# An antibody Fv against a Pseudomonadaceae anti-anti-sigma factor

The starting design was an antibody Fv that sat against helices and loops of an anti-anti-sigma factor from Pseudomonadaceae, mainly through its second heavy-chain loop, CDR-H2.

Target: MMAASIREGRPGELLLEGVLDHACGSALRARGHELIAGSQASTLLVDCSAVQRSTSVGLSLLLCFLRDAKAAGKSLRVRALSDELRQLAGVSGLSEILELD

Starting design: VH: EVQLVQSGAEVKKPGESLKISCKGSGYSITEHNVGWVRQMPGKGLEWMGYINARFSLERYSEKFKVQVTISADKSISTAYLQWSSLKASDTAMYYCARINNGKIPPRSLDVWGQGTLVTVSS VL: DIVMTQTPLSLSVTPGQPASISCRSSQSLLNYRGINYLHWYLQKPGQSPQLLIYEASNRASGVPDRFSGSGSGTDFTLKISRVEAEDVGVYYCMQSLKSLRTFGQGTKVEIK

Backbone model:
Amino acid sequence: MMAASIREGRPGELLLEGVLDHACGSALRARGHELIAGSQASTLLVDCSAVQRSTSVGLSLLLCFLRDAKAAGKSLRVRALSDELRQLAGVSGLSEILELD
Amino acid sequence: EVQLVQSGAEVKKPGESLKISCKGSGYSITEHNVGWVRQMPGKGLEWMGYINARFSLERYSEKFKVQVTISADKSISTAYLQWSSLKASDTAMYYCARINNGKIPPRSLDVWGQGTLVTVSS
Amino acid sequence: DIVMTQTPLSLSVTPGQPASISCRSSQSLLNYRGINYLHWYLQKPGQSPQLLIYEASNRASGVPDRFSGSGSGTDFTLKISRVEAEDVGVYYCMQSLKSLRTFGQGTKVEIK
């Protein structure tokens, strides 16, 4: 299994990768915060297409990143969230704040 | 019984600040998002924005983004709509509504407050 | 923004007769699972709006079965099979596919 990571590829595009669970949550939270605060872009996109598996930790991370972007005066959107996590976000009342369709 | 109870009508002058409230009763506002809807006299319904009180995250329609602040105090199950400087054009009825995030009926506005009439005049 | 267009804007109906209200969206309201995020509300005179129909075709709790909704994608219809005096008010469609919700202009239904 690939180690979980987050990195900025193109300016403002953050790639979230790997298995998102309790083991990686703290490190990803910290790294994502640094990338969001340091990005030159005012509009950010977190791409989840390389996420292999995720517990609810993935949703918690995305909400923290959204809060980090808000604190930095930036906007943040999410792309390519899995069907399972989109359904979980829906029943948890989070699909709208994350701007999922 | 699930209710949204809003603060009473307000009569204000241009330039004054105002904060109106919307209290969830029979449920906690951390369970469902709370939206705000404006209705100008004789006009239709306009979406202003909403808040997820559990995470203190809000979103605004672009028209209202710099005009109002949406907030919540989850300890007393209350959402707020706030102006730092009222204009005469802010005269309207303001509704809060519960955005259902359960299985049925999702994303609908299933519970509405009674409305708060705000009148801004010289 | 998703523009919601209602027709007609005003409707005068003889009691007991059917009524039909159209709502058209500027883009499809189907989500990734094929659910239409289109809802109908009634605002009776002097009252707050109330939910009538959710997800295009489902009646909210307590709504009489003379109210029905239909349509998919961009074109939706609310029908009242037999209009009663208590049905007067302004009917609004609303999309919730996007977090930025938008309402139709409203359709005022009156008894003639």

Numbering runs sequentially along each chain. Binder residues carry VH or VL, and all others belong to the target.

VH F55 and VH L57 covered a largely hydrophobic patch formed by L63, L66, R67, L94 and I97. Salt bridges joined VH E58 to K70, VH R59 to E99 and VL R101 to E96, while VH N33, VH Y50 and VH R107 hydrogen-bonded to the target's backbone.

All structures and binding effects described here were computed, not measured. Each round made one or two replacements in the running best and was judged against it.

## CDR-H2 and CDR-H3

Round 1 changed S to D at position 56 of VH, where serine made a backbone hydrogen bond with K70. The result was a predicted gain, and the variant became the running best. Aspartate kept that bond and added a salt bridge to K70, so the lysine probably benefited from a second acidic partner beside VH E58.

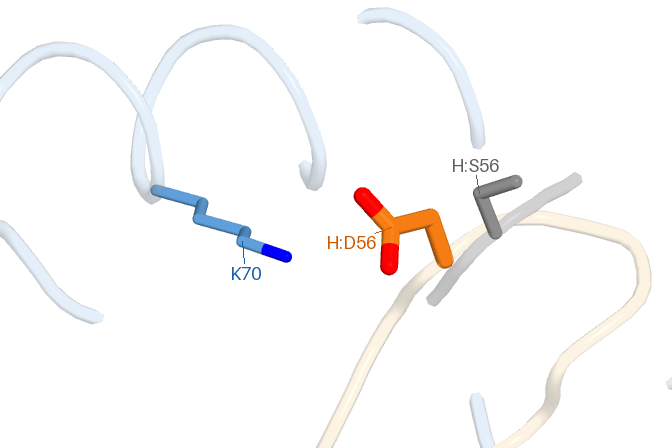
S to D at VH position 56 beside K70, with the old side chain gray, the new one orange and the target blue. Each close-up shows one of several predicted models, with close polar atoms joined by dashes; the text follows the consensus of the predictions, so the two can differ.

Round 2 replaced I with R at position 99 of VH, a CDR-H3 site that only grazed E96. A large predicted loss followed, although arginine lay against E96 and formed a salt bridge with it. With two arginines already around that glutamate, a third may have crowded the site with bulk and charge.

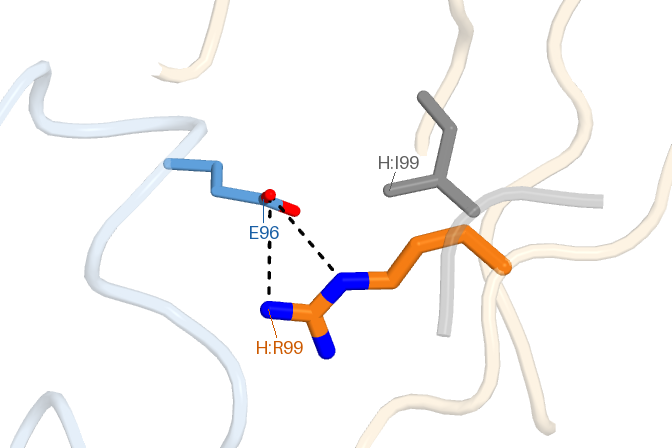
I to R at VH position 99, shown with E96.

Round 3 combined F to Y at position 55 and D to S at position 56, both in VH. The phenylalanine had rested on L63 and L94, and the aspartate had paired with K70. Together they produced a predicted loss. Tyrosine still covered both leucines, while serine gave up the salt bridge. Undoing round 1 could explain the result, leaving the tyrosine's own effect unknown.

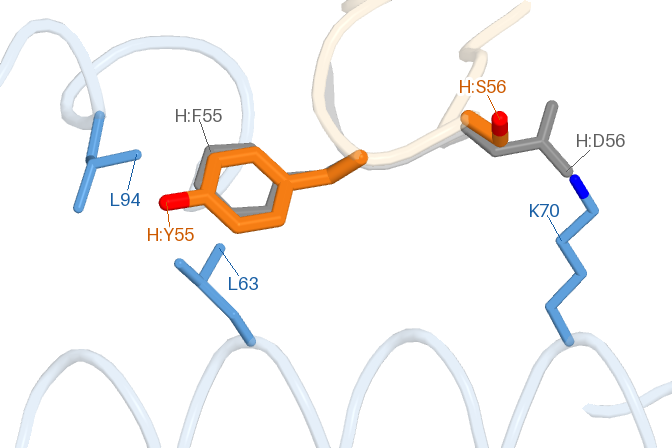
F to Y at VH position 55 and D to S at VH position 56, with L63, K70 and L94.

## The third loops of VH and VL

Round 4 changed R to F at position 107 of VH, where arginine lay against E96. The predicted loss was large. Phenylalanine also touched E96, which suggests that contact alone was insufficient and that this acidic surface preferred a charged hydrogen-bond donor to a nonpolar ring.

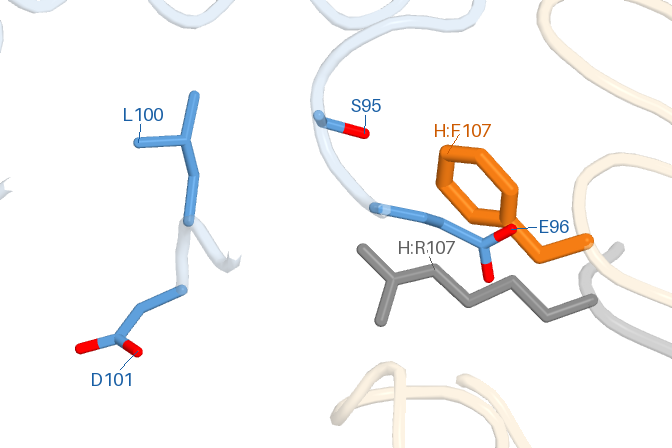
R to F at VH position 107, among S95, E96, L100 and D101.

Round 5 took R to N at position 101 of VL, the CDR-L3 residue that bridged to E96. This too brought a large predicted loss. The complex could not be modelled reliably, so its contacts were unknown, but a short, neutral amide could not have supplied the salt bridge.

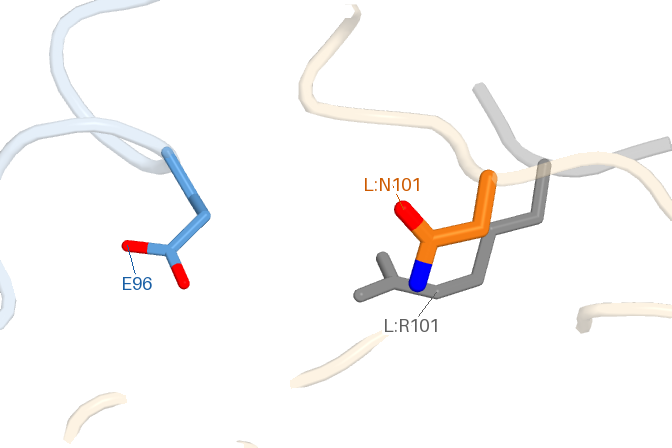
R to N at VL position 101, shown with E96.

Round 6 changed K to I at position 103 of VH, where lysine just brushed V91. Predicted binding was essentially unchanged, and the replacement was not kept. Isoleucine found no consistent partner, suggesting that this position contributed little.

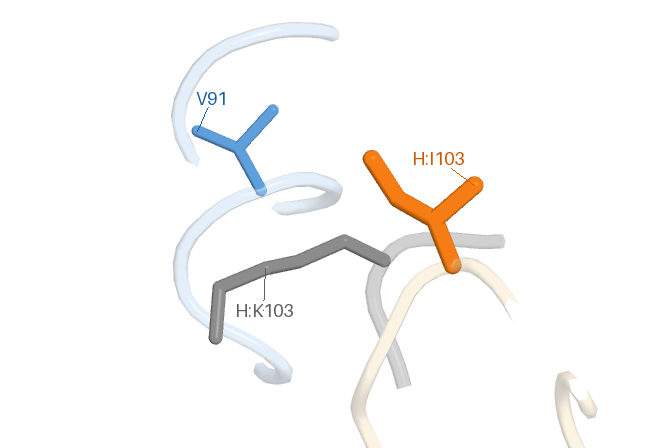
K to I at VH position 103, shown with V91.

In round 7 the replacement was S to R at position 99 of VL, which had been in marginal contact with E96 and E99. The prediction stayed level, so serine remained. Arginine formed a salt bridge with E99 but came near the like-charged R77, and VH R107 no longer rested on E96. These effects may have cancelled.

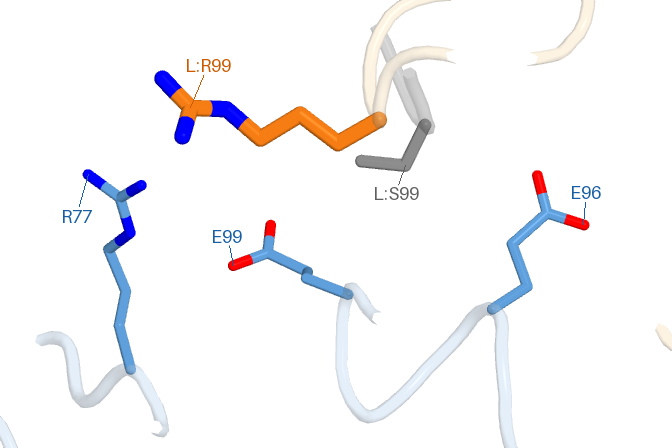
S to R at VL position 99, with R77, E96 and E99.

## The charged flanks of CDR-H2

Round 8 changed E to D at position 58 of VH, a salt-bridge partner of K70. The outcome was a large predicted loss. Aspartate held no steady contact, and the binder shifted: VH D56 lost both links to K70, and VH Y50 its bond to the E96 backbone. New hydrogen bonds from VH N33 and VH N52 to the backbone around G93 did not compensate. The charge was the same, so glutamate's extra methylene probably supplied necessary reach.

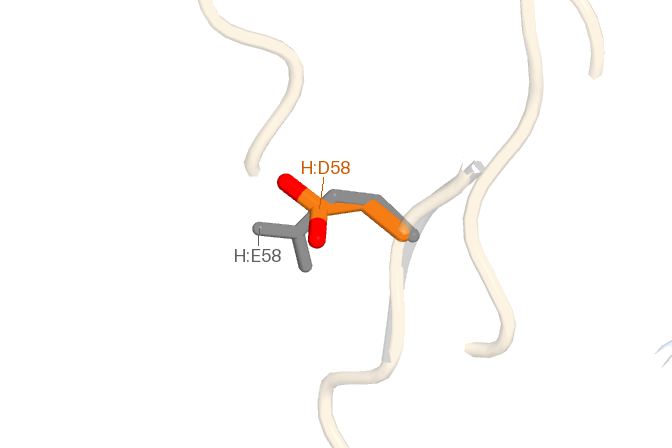
E to D at VH position 58, with the old binder laid onto the new pose and no target residue near enough to draw.

Round 9 changed R to Y at position 54 of VH, where arginine hydrogen-bonded to the backbone of S92. It gave a predicted loss. Tyrosine did not settle against the target, although VH R107 gained a bond to S95. The flexible arginine was probably better able to reach the backbone.

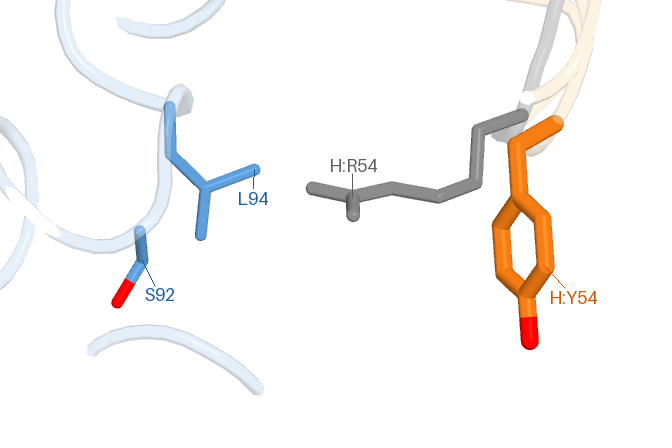
R to Y at VH position 54, with S92 and L94.

## Around G93 and the target's acidic tail

Round 10 changed Y to H at position 32 of VL, a CDR-L1 residue that skimmed Q87 and D101. Neither gain nor loss was predicted, and tyrosine stayed. Histidine only grazed D101, so both rings were probably too loosely engaged to matter.

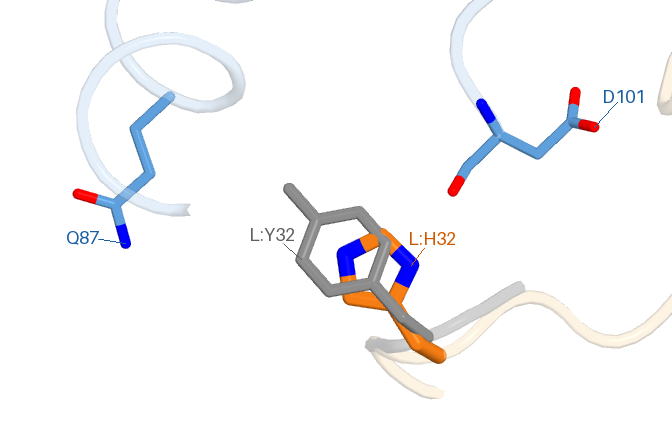
Y to H at VL position 32, with Q87 and D101.

Round 11 paired two VL replacements, S to G at position 99 and R to K at position 101. The serine had lightly touched E96 and E99, and the arginine had bridged to E96. The pair yielded a predicted gain and was carried forward. Lysine preserved the bridge and glycine remained marginal, but VL N31 and VL L97 now met D101, and VL Y32 met R86. Smaller side chains may have let VL settle closer, though neither replacement could be credited alone.

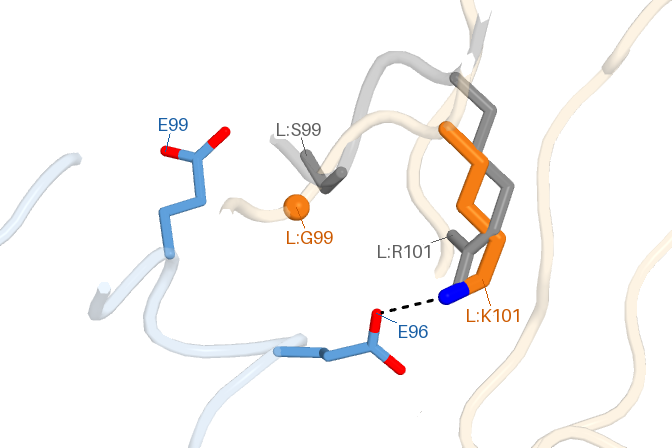
S to G at VL position 99 and R to K at VL position 101, with E96 and E99.

Round 12 changed N to D at position 31 of VL, which now rested against D101. A predicted loss resulted. Aspartate scarcely reached D101, and VL Y32 came off R86, although VH N33 gained a hydrogen bond to E96. Repulsion between the two aspartates was the likely cause.

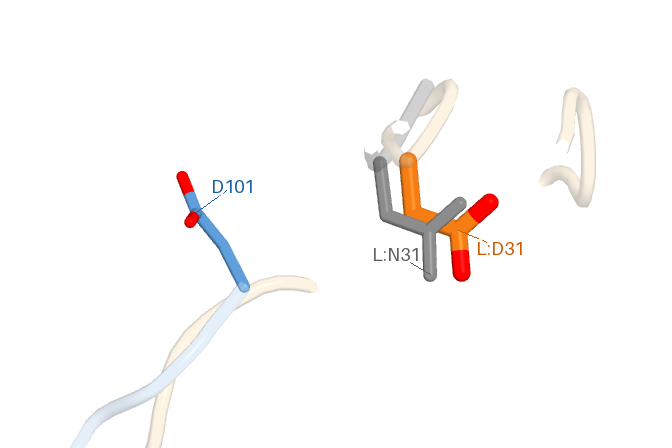
N to D at VL position 31, shown with D101.

Round 13 took N to S at position 101 of VH, where asparagine lay on G93. Predicted binding held steady, and the running best stood. Serine made only glancing contact with G90 and G93, suggesting that the asparagine's packing had added little.

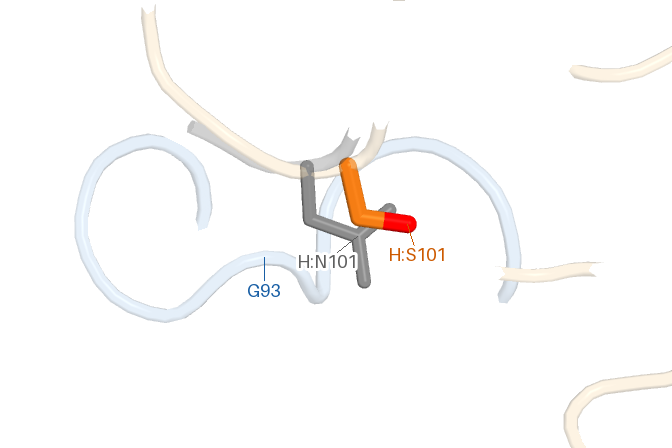
N to S at VH position 101, shown with G93.

Round 14 changed Y to R at position 37 of VL, at the fringe of D101. This gave a predicted gain and a new running best. Arginine also made only faint contact with D101, while VH N101 acquired a hydrogen bond to the G93 backbone. Longer-range attraction to the acidic tail was plausible, but the direct contacts did not explain the gain.

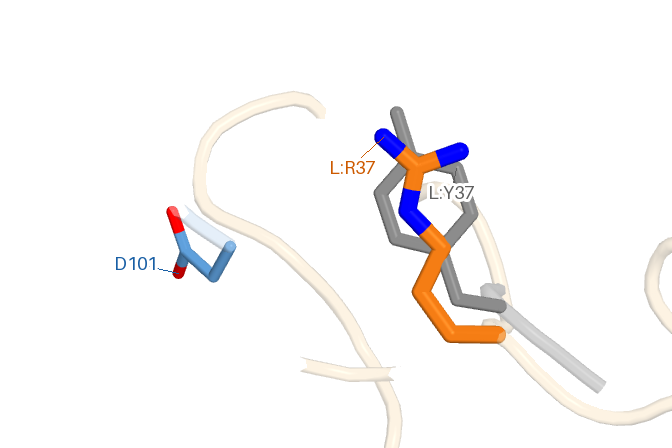
Y to R at VL position 37, shown with D101.

Round 15 repeated Y to H at position 32 of VL. By then the tyrosine lay against D83, R86 and D101, with a backbone hydrogen bond to D101. Again the prediction hardly moved, and tyrosine was retained. Histidine left D83 but kept the other contacts and added hydrogen bonds to R86 and D101, while VL K98 met E99. Polar bonds may have made up for the smaller ring.

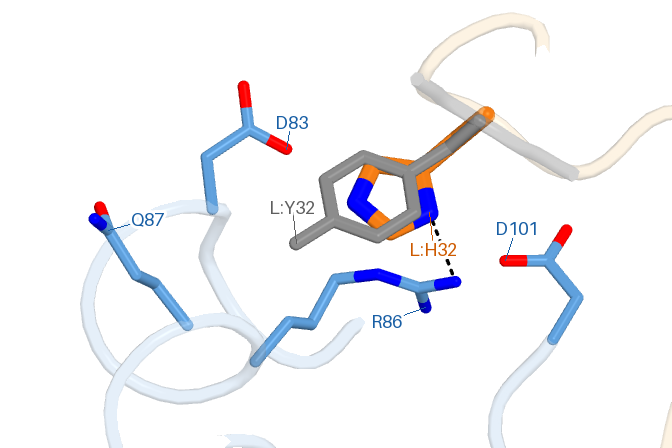
Y to H at VL position 32, among D83, R86, Q87 and D101.

## CDR-L1 together with the VH loops

Round 16 combined R to H at position 107 of VH with R to L at position 33 of VL. The VH arginine had rested on E96 and hydrogen-bonded to S95 and the L100 backbone, whereas the VL arginine had only brushed Q87. The combination showed a predicted loss. Histidine touched and hydrogen-bonded to E96 but reached neither S95 nor L100, and leucine stayed peripheral. VH Y50 and VH I99 gained contacts, while VL Y32 lost its packing against D101. In light of round 4, the VH replacement was the likelier cause, though it was not tested alone.

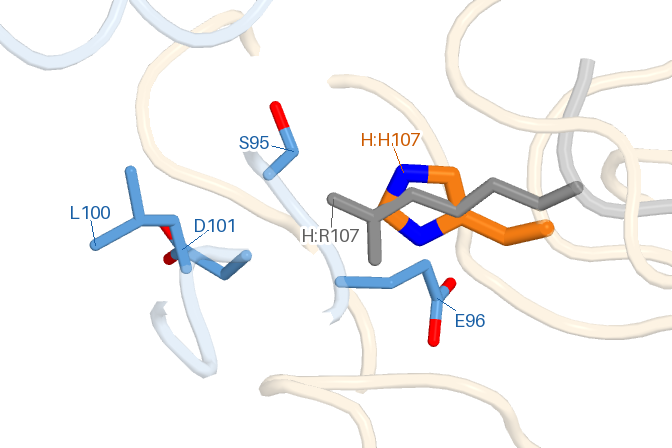
R to H at VH position 107, among S95, E96, L100 and D101.

Round 17 joined E to Y at position 58 of VH with N to Y at position 31 of VL. The glutamate had bridged to K70, and the asparagine had lain against D101 and bonded to its backbone. There was a large predicted loss. VH Y58 made only a backbone hydrogen bond with K70, and VL Y31 bonded to R86 instead of D101. Hydrogen bonds elsewhere rearranged, with those from VH R107 to L100 and VL Y32 to D101 among the ones lost. The missing salt bridge echoed round 8, but either replacement could have contributed.

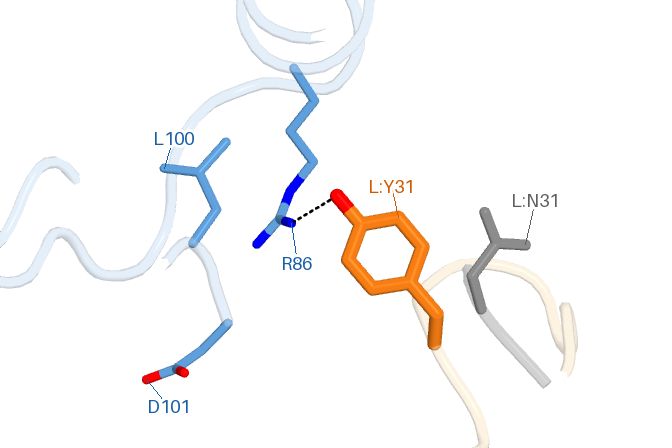
N to Y at VL position 31, with R86, L100 and D101.

## The interface as a whole

The best design overall came from round 14, with a confidently modelled interface and a large predicted gain over the start. It carried S to D at position 56 of VH and, in VL, Y to R at position 37, S to G at position 99 and R to K at position 101.

Best design: VH: EVQLVQSGAEVKKPGESLKISCKGSGYSITEHNVGWVRQMPGKGLEWMGYINARFDLERYSEKFKVQVTISADKSISTAYLQWSSLKASDTAMYYCARINNGKIPPRSLDVWGQGTLVTVSS VL: DIVMTQTPLSLSVTPGQPASISCRSSQSLLNYRGINRLHWYLQKPGQSPQLLIYEASNRASGVPDRFSGSGSGTDFTLKISRVEAEDVGVYYCMQSLKGLKTFGQGTKVEIK

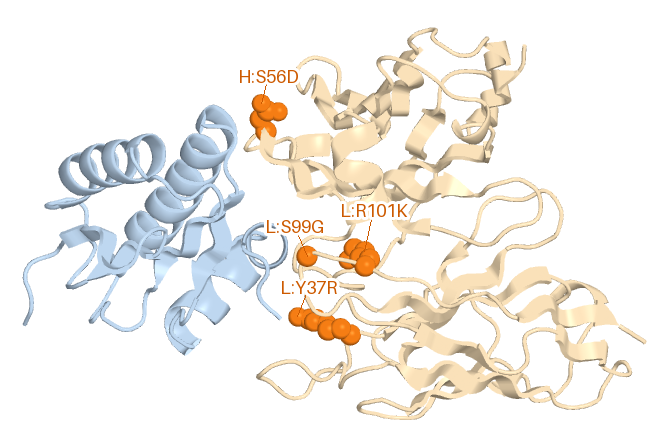
The whole final complex, with the target pale blue, the binder pale orange and side chains that differ from the start as orange spheres.

The predictions favored a hydrophobic center bordered by matched charges. VH F55 and VH L57 covered the nonpolar patch and VH R59 paired with E99, though none was varied alone. K70 was best served by aspartate at VH position 56 and the longer glutamate at VH position 58. The stretch from S92 to D101 favored arginine at VH positions 54 and 107 and VL position 37, and a positive side chain at VL position 101, best as lysine together with VL G99. Neutral VL N31 suited D101, and VL position 32 accepted tyrosine or histidine.

The predictions disfavored shortening VH E58, exchanging the engaged arginines for rings or a short amide, placing an acid against D101, and adding arginine at VH position 99, where even a new salt bridge came with a large predicted loss.